# Interface mutations in a minibinder against a DUF952 protein

An acidic surface is a demanding partner, because carboxylates are well solvated and a binder that covers them must replace the water it displaces. The site considered here, on a DUF952 domain-containing protein from Gammaproteobacteria, posed this problem with aspartate and glutamate side chains, mostly in loops, scattered among isoleucine, glycine and aromatic residues.

Target sequence: MRILKFKSKMLLLALSGILLMACSFDREENMNKQVYKILTISEWTEAKALGEIETALDRNDGFIHLSTAQQLAGTLAFYFKDFDSLILLQINTQDFKDEIIFEKAVPAGDRSGEFPHLYGILKVEMIKNKWEIKRDAFSLPNEIILEAENNL

Starting minibinder, 72 residues: QKVLEYFTPEDYRDLARLMAMVVELAGDNIGDREKLKATARAYVVGQGYSAKDAHAVFAKARYQLLKQGRIQ

Computed backbone of the complex, before any changes:
Amino acid sequence: MRILKFKSKMLLLALSGILLMACSFDREENMNKQVYKILTISEWTEAKALGEIETALDRNDGFIHLSTAQQLAGTLAFYFKDFDSLILLQINTQDFKDEIIFEKAVPAGDRSGEFPHLYGILKVEMIKNKWEIKRDAFSLPNEIILEAENNL
Amino acid sequence: QKVLEYFTPEDYRDLARLMAMVVELAGDNIGDREKLKATARAYVVGQGYSAKDAHAVFAKARYQLLKQGRIQ
């Protein structure tokens, strides 16, 4: 019923039982279908050699640190500000089913949301997409980054 | 209802105790993901924690077993 009302109001845009439209019509698909890992170049080189992704921080903390798309700007700003080039890895959340737990950061610091922690093995072959990313000329104020993370 | 937290040494001891007991109760079934998960849910919820906390204990216990080489 809601889809039929939406169709009417949107001047006959085509729709059916699955919201089959271009990605601009289905915003529920933004809810963490993908999670991300940021690596330094040297960490990526080591990961490729071993076939597995686990940073020294991941080993120390006892889980693989990940970010949602919404959290990436904060992760880069708070933890990677001194790097000019990094590796961004995209991972299908569904490939890890029961192994990703959303938990508060410990210690919390300025970031207040829950972050995806992987309690499982992240193999290089599981990476969906990879980018080499470079620092842009502009940075957003940290308070705006935090507002975006919390949908404020 | 109890809440599993990670802020104090006591919280970490509680987590460690729950994980150890889940592994002990699962016995020969530690390599069966679904049986280990069911064991964690039954035990941890029975201790007064939420289903969300029971799932976290399962995931953490399973990962520890993987890192120890006790499961595949």
């Amino acid at each position: 019923m809601r889809i039929l009302k939406f169709k009417s109001k949107m001047l006959l845009l085509a729709l059916s039982g699955i919201l089959l439209m271009a990605c601009s019509f289905d915003r529920e698909e933004n809810m963490n279908k993908q999670v991300y890992k940021i690596l330094t170049i040297s960490e990526w080189t080591e990961a490729k050699a071993l076939g597995e992704i686990e940073t020294a921080l991941d080993r120390n903390d006892g889980f693989i640190h990940l970010s949602t798309a919404q959290q990436l700007a904060g992760t880069l700003a708070f933890y990677f500000k001194d790097f000019d080039s990094l590796i961004l890895l995209q991972i299908n959340t569904q490939d890890f089913k029961d192994e990703i737990i959303f938990e508060k950061a410990v210690p919390a610091g300025d970031r207040s949301g829950e972050f995806p922690h992987l309690y499982g093995i992240l193999k290089v072959e599981m990476i969906k997409n990879k980018w080499e990313i470079k620092r842009d000329a502009f940075s957003l104020p940290n308070e705006i980054i935090l507002e975006a993370e919390n949908n404020l | 209802q109890k809440v599993l937290e990670y802020f104090t040494p006591e919280d970490y001891r509680d987590l460690a105790r729950l994980m150890a007991m889940v592994v002990e109760l699962a016995g020969d079934n530690i390599g069966d993901r679904e049986k280990l998960k069911a064991t964690a849910r039954a035990y941890v919820v029975g201790q007064g924690y939420s289903a969300k906390d029971a799932h976290a204990v399962f995931a953490k216990a399973r990962y520890q077993l993987l890192k120890q080489g006790r499961i595949q």

All structures were computed models of the complex, and all binding outcomes were predicted from them rather than measured. Each mutant was made from and compared with the current lead, initially the starting design. Mutations always refer to the binder.

## Y6A, F7W and A59Y

In the binder's N-terminal loop, Y6 grazed target E103 and V106, while F7 had no persistent partner. A59, in helix 3, rested against target I101. The mutant ranked far lower and was discarded. It could not be placed reliably on the target. Tyrosine may have been too bulky for position 59, although the loop mutations could also have contributed.

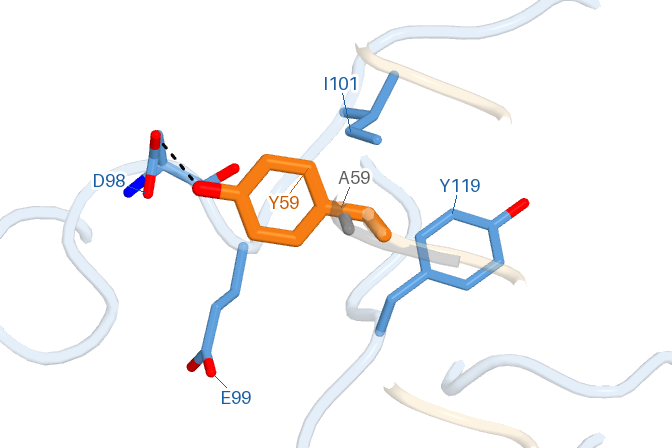
A59Y with target D98, E99, I101 and Y119, showing the old side chain in gray, the new in orange and the target residues in blue. Here and below, any dashes link polar atoms that lie close in one sampled model; the text follows the consensus of the predictions, so the two can differ.

## Y12R, F58W and Q68E

Binder Y12, in helix 1, lightly touched target V106. In helix 3, F58 just reached target D98, and Q68 made no lasting contact. Predicted binding was improved, and this mutant became the current lead. W58 lay against target D98 and E99, and binder Y6 settled onto target E103, while R12 and E68 had no stable partners. The larger indole plausibly covered more surface, but its contribution was not isolated.

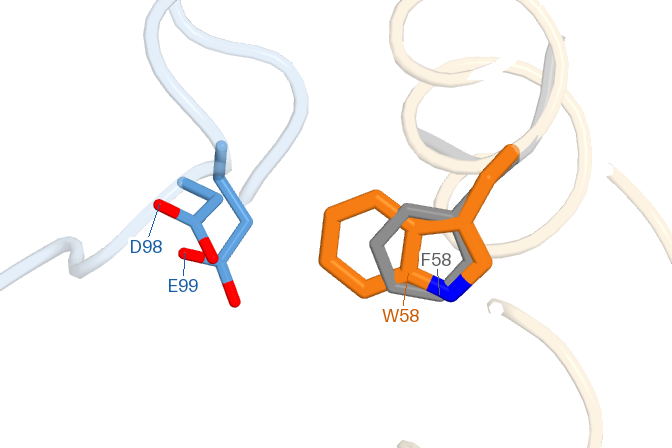
F58W beside target D98 and E99.

## K37D, H55M, Y63T and K67H

Binder K37, in helix 2, formed a salt bridge with target D98. Along helix 3, H55 pressed against that aspartate and hydrogen-bonded to its backbone, Y63 covered target G62, Y119 and G120, and K67 paired with target E54. The modelled interface deteriorated severely, and the lead was kept. No dependable binding arrangement emerged, probably because charge pairing and aromatic packing were removed together.

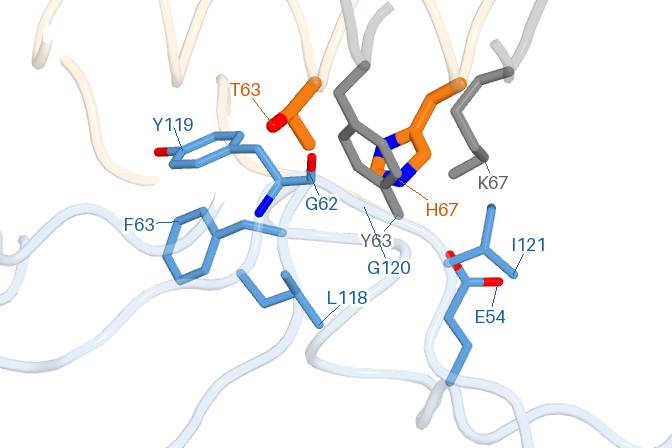
Y63T and K67H with target E54, G62, Y119 and G120.

## A59P

Binder A59 sat within helix 3, its methyl group against target I101. Proline was predicted to destabilize the complex greatly and was not retained. P59 only brushed target D98, E99, I101 and Y119. Binder Y6 also lost its packing against target E103, and binder H55 its hydrogen bond to the target backbone. Proline lacks an amide hydrogen and likely distorted the main contact helix.

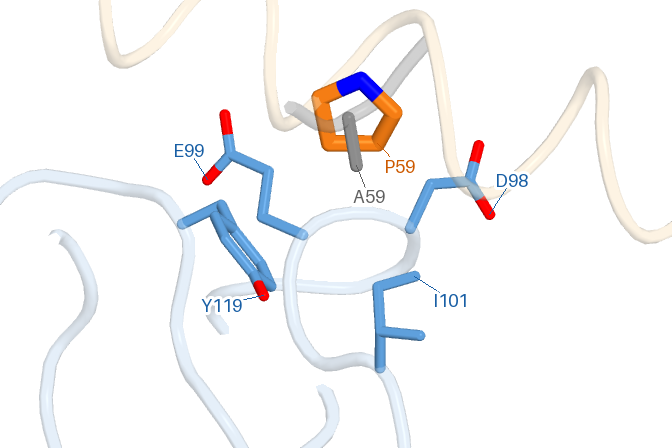
A59P among target D98, E99, I101 and Y119.

## Y6R, H55E, A59F and R62Y

Binder Y6 and H55 made hydrogen bonds and packing contacts with target E103 and D98, respectively. A59 met target I101, and R62, also in helix 3, formed a salt bridge with target E99. This combination ranked far below the current lead, and its position on the target was uncertain. A carboxylate beside target D98, crowding at position 59 and the loss of arginine were all plausible causes.

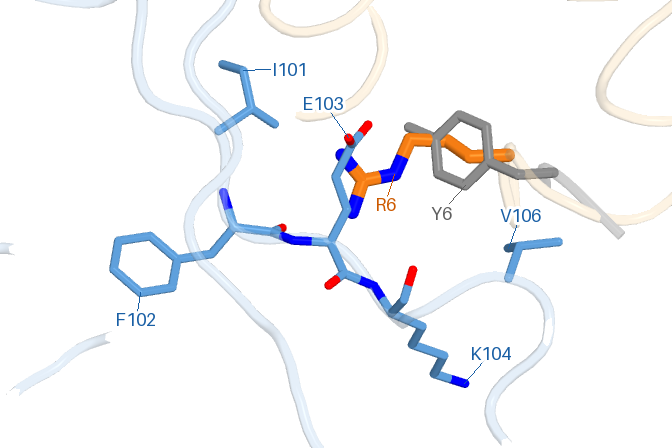
Y6R with target E103, K104 and V106.

## V3K

V3, in the binder's N-terminal loop, had no regular contact with the target. The mutant ranked higher and became the current lead. K3 found no partner either, although binder K60 gained a hydrogen bond to target Y119. Added positive charge may have suited the acidic site, but no direct contact of K3 explained the gain.

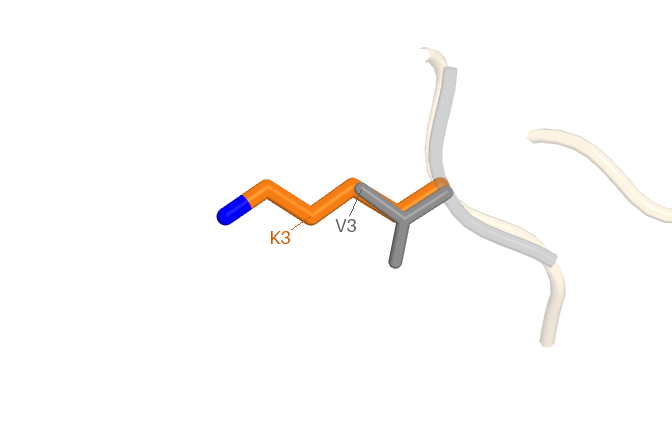
V3K, with no target residue near enough to be drawn.

## K37D

Binder K37 reached from helix 2 to pair with target D98. Reversing this charge sharply reduced predicted binding, so lysine stayed. D37 paired with target K97 instead, and the binder shifted. Its A56 met target I101, but its Y6 and W58 lost their hold on target E103 and D98, respectively. The new salt bridge apparently could not compensate for disturbing the wider interface.

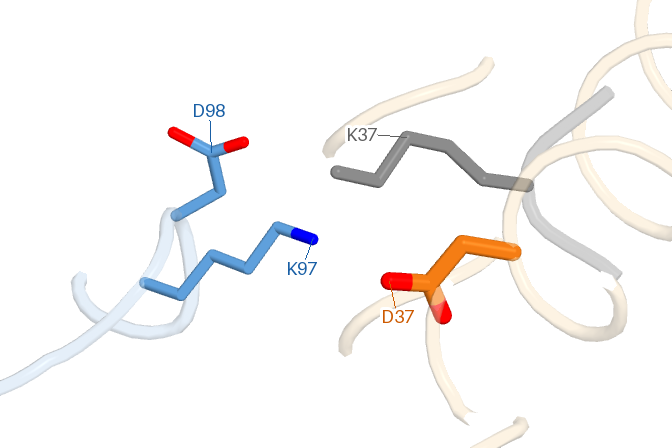
K37D beside target K97 and D98.

## H55K

Binder H55 lay against target D98 and hydrogen-bonded to its backbone. With lysine, predicted binding was essentially unchanged, and the lead was kept. K55 lacked the hydrogen bond but contacted target D98 and I101. Binder K37 added packing against target D98, and binder K52 paired with target E114. These gains may have offset the loss.

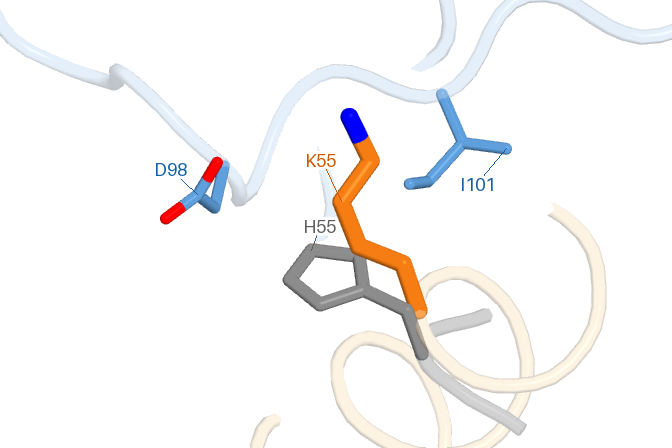
H55K with target D98 and I101.

## R33E, A59T, Y63F and K67R

Binder R33, in helix 2, bridged target D98 and E99. A59 touched target I101, Y63 covered target G62, Y119 and G120, and K67 paired with target E54. The mutant was set aside after ranking far lower.

T59 hydrogen-bonded to the backbone of target D98 and packed more widely, and binder L66 reached target I121. However, E33 and R67 made no salt bridges, and F63 no longer covered target G62. Binder W58 lost its packing and Y6 its hydrogen bond. The added contacts seemingly counted for less than those sacrificed.

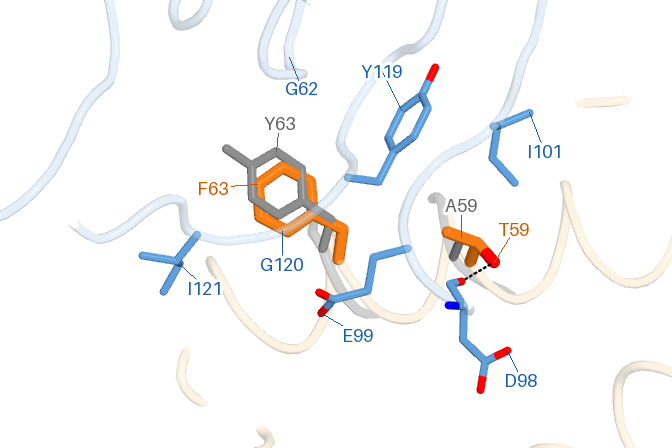
Y63F and A59T with target G62, D98, I101, Y119 and G120.

## M21A, H55K and A56S

Binder M21, in helix 1, had no consistent target contact, H55 engaged target D98, and A56, in helix 3, skimmed target I101. The ranking hardly moved, and the lead stood. K55 again lay against target D98 and I101, while S56 only grazed target I101 and E103. Binder K37 gained packing against target D98 as K60 lost its hydrogen bond to target Y119, suggesting an even exchange.

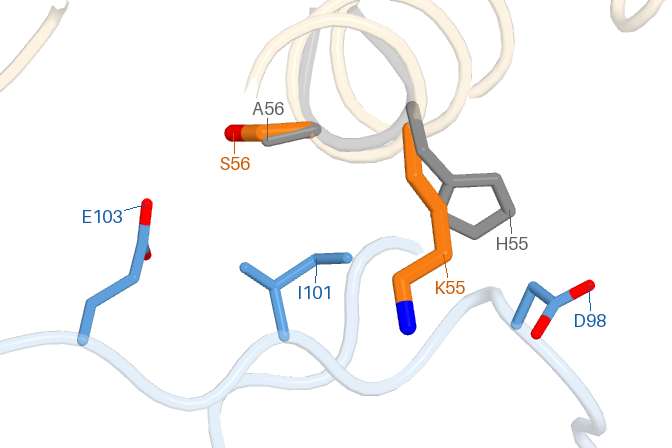
H55K and A56S near target D98, I101 and E103.

## P9E, A20D and K52D

Binder P9 and A20, in helix 1, and K52, in helix 3, all lacked persistent target contacts in the current lead. Predicted binding was about the same, and the mutant was not adopted. The new carboxylates remained unengaged, though binder K60 lost its hydrogen bond to target Y119. Negative charge appeared tolerable outside the close contacts.

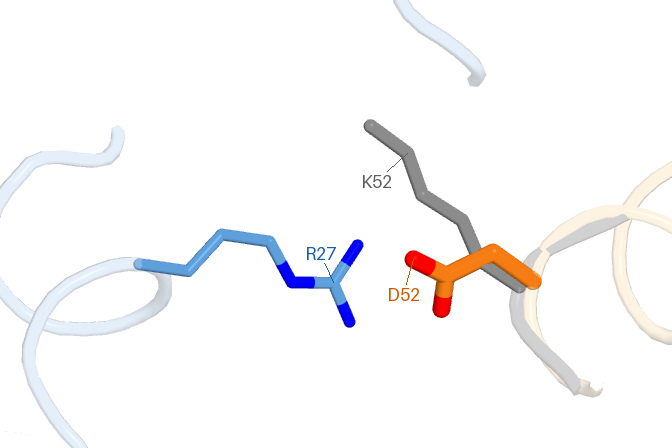
K52D with target R27.

## Y6L, F7D, H55F and A61I

Binder Y6 hydrogen-bonded to target E103 and, with F7, leaned on target V106. H55 bonded to the backbone of target D98, whereas A61, in helix 3, had no partner. The modelled interface deteriorated markedly, leaving the lead in place. L6 and D7 scarcely reached target V106, F55 touched target D98 and I101 without a hydrogen bond, and binder W58 came away from target E99. Binder K52 paired with target E114, but the lost hydrogen bonds and packing probably mattered more.

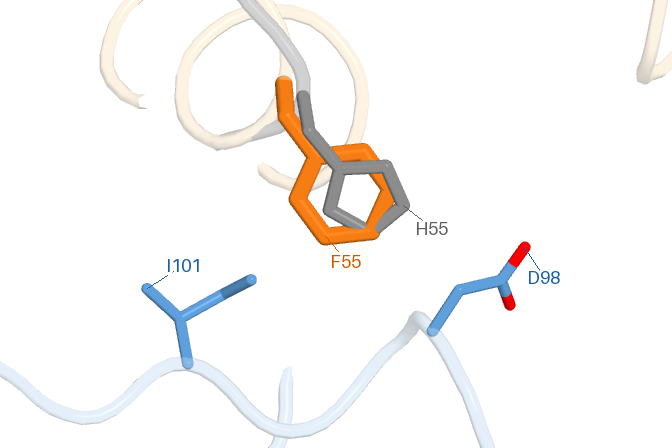
H55F beside target D98 and I101.

## R33S, A56S, A59G and K67R

Binder R33 paired with target D98 and E99, and K67 with target E54. A59 rested on target I101, which A56 touched lightly. Predicted binding was greatly reduced, and none of the mutations was kept.

S56 hydrogen-bonded to target E103, R67 engaged target E52, E54 and I121, and binder K52 gained polar contacts. Yet S33 was unpaired, G59 made little contact, and binder E34 approached the like-charged target D98. Binder K60 and Y6 lost their salt bridge and packing, respectively, with target E103. These losses likely dominated, and glycine may also have loosened helix 3.

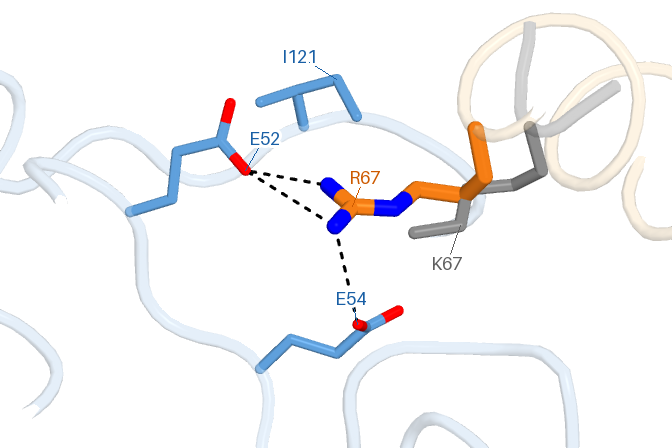
K67R with target E52, E54 and I121.

## F7D, P9E, A61V and Q64R

Binder F7 lay against target V106, while P9, in helix 1, and A61 and Q64, in helix 3, made no lasting contacts. The mutant ranked higher and was carried forward as the current lead. D7 only brushed target K104, and the other new side chains had no stable partners, but binder K52 gained a salt bridge with target E114. The contacts did not clearly explain the improvement, and no single mutation could be credited.

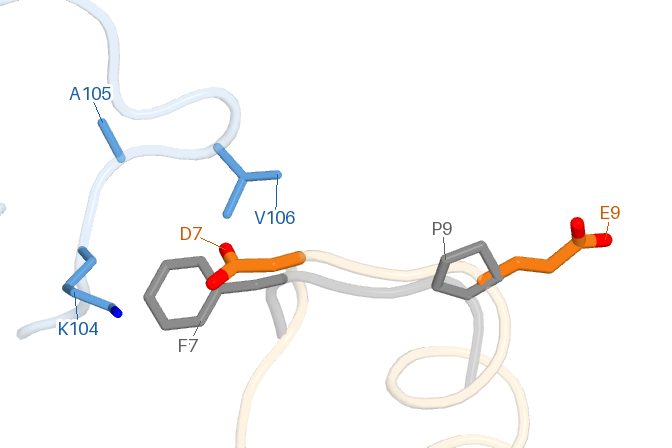
F7D and P9E near target K104, A105 and V106.

## K37H, K60Y and Y63Q

Binder K37 paired with target D98. K60, in helix 3, paired with target E103 and both hydrogen-bonded to and lay along target Y119. Y63 covered its usual patch and hydrogen-bonded to target E54. The mutations were predicted to destabilize the complex strongly and were dropped. The binder docked differently, with H37 on target I121 and both Y60 and Q63 disengaged, suggesting that the original residues together had set its orientation.

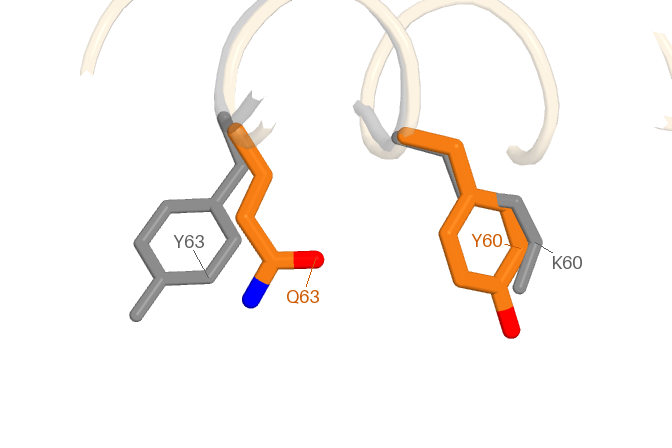
Y63Q and K60Y, with no target residue within drawing range.

## E5M, R33S, A59S and K60E

Binder E5, in the N-terminal loop, paired with target K104, R33 with target E99, and K60 with target E103. A59 fitted against target I101 and Y119. The mutant ranked far below the lead, which was retained. In a different binding arrangement, S59 hydrogen-bonded to target E54 and E60 paired with target R59, while M5 and S33 made little or no contact. Repulsion between binder E60 and target E103 may have helped drive the move.

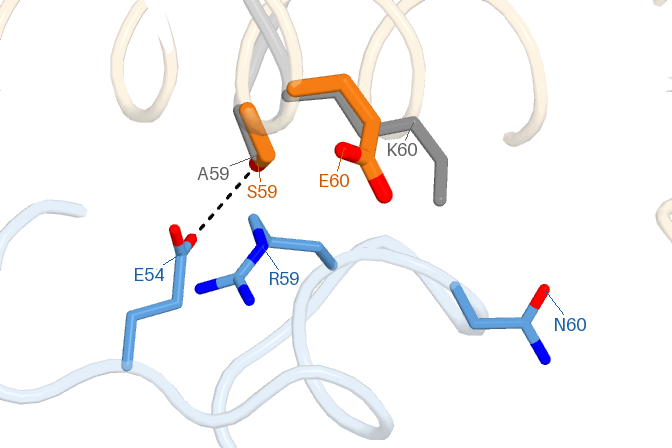
A59S and K60E with target E54, R59 and N60.

## E5L, R33D and K67L

Binder E5, R33 and K67 formed salt bridges with target K104, E99 and E54, respectively. Predicted binding fell steeply, and the lead was unchanged. L5 and D33 had no lasting partners, L67 merely grazed target I121, and binder Y63 lost its hydrogen bond to target E54. Removing positive charges that faced target carboxylates was the likely cost.

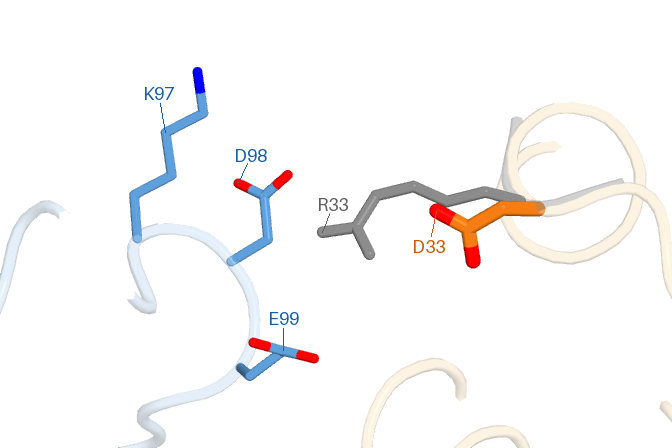
R33D near target K97, D98 and E99.

## E5R, R17S and K52D

Binder E5 paired with target K104 and K52 with target E114, while R17, in helix 1, was unengaged. The mutant ranked about level with the current lead and did not replace it. None of the new side chains held a target contact. The lost salt bridges therefore seemed dispensable, perhaps because exposed ion pairs gain little over solvation by water.

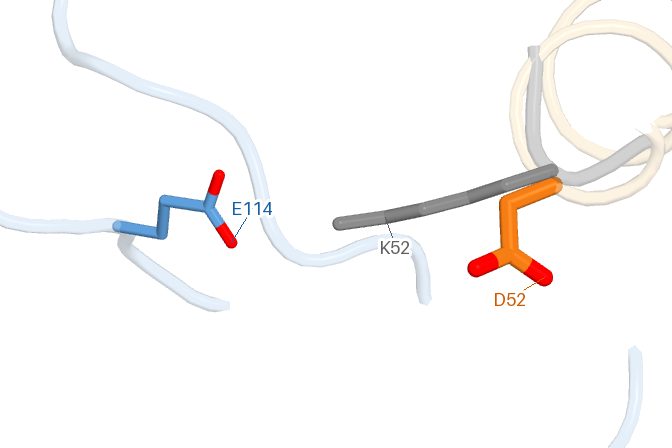
K52D with target E114.

## K37E, K52H, H55Y and K67E

Binder K37, K52 and K67 paired with target D98, E114 and E54, respectively, and H55 bonded to the backbone of target D98. A large reduction in predicted binding followed, and the mutant was rejected. No reliable placement was obtained. The glutamates at positions 37 and 67 probably repelled the carboxylates that the lysines had attracted.

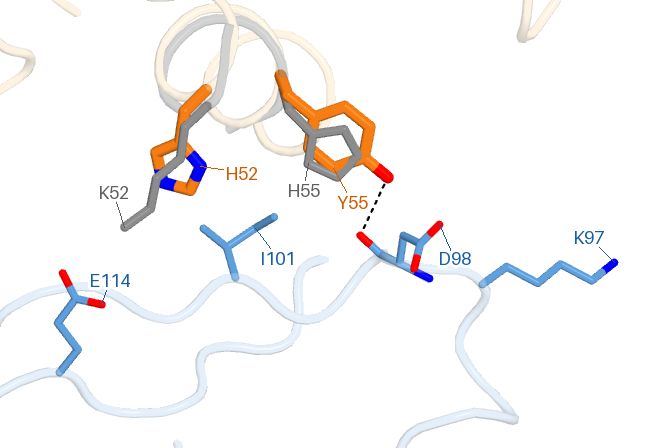
H55Y and K52H with target K97, D98, I101 and E114.

## V3K, F7D, P9E, Y12R, F58W, A61V, Q64R and Q68E

The best design overall carried these mutations. It ranked far higher than the starting design, and its interface was predicted with confidence.

Final sequence: QKKLEYDTEEDRRDLARLMAMVVELAGDNIGDREKLKATARAYVVGQGYSAKDAHAVWAKVRYRLLKEGRIQ

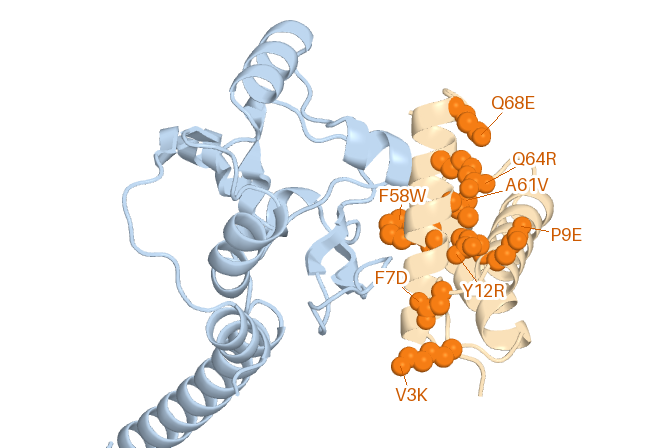
The final complex, with the target in pale blue, the binder in pale orange and the side chains that differ from the start as orange spheres.

The predictions favored a binder that laid helix 3 across target I101 and Y119 and met the surrounding carboxylates with long, positive side chains. Binder R33 and R62 paired with target E99, K37 with target D98, K60 with target E103, and K67 with target E54. Every mutant that altered one of these ranked far lower, although only K37 was changed alone.

For packing, the models favored a small, helix-forming alanine at binder position 59, tyrosine at 63 over target G62, Y119 and G120, tryptophan at 58 against target D98, and tyrosine at 6 against target E103 and V106. Most of that evidence came from combined mutations. Binder position 55 accepted histidine or lysine, and the salt bridges of binder E5 and K52 appeared optional.

The predictions argued against proline within the contact helix and against acidic residues facing the target's central carboxylates. Every replacement of binder A59, larger or smaller, also accompanied a much lower rank. New contacts did not rescue mutants that gave up central ones, whereas each predicted improvement preserved that core and changed residues around it.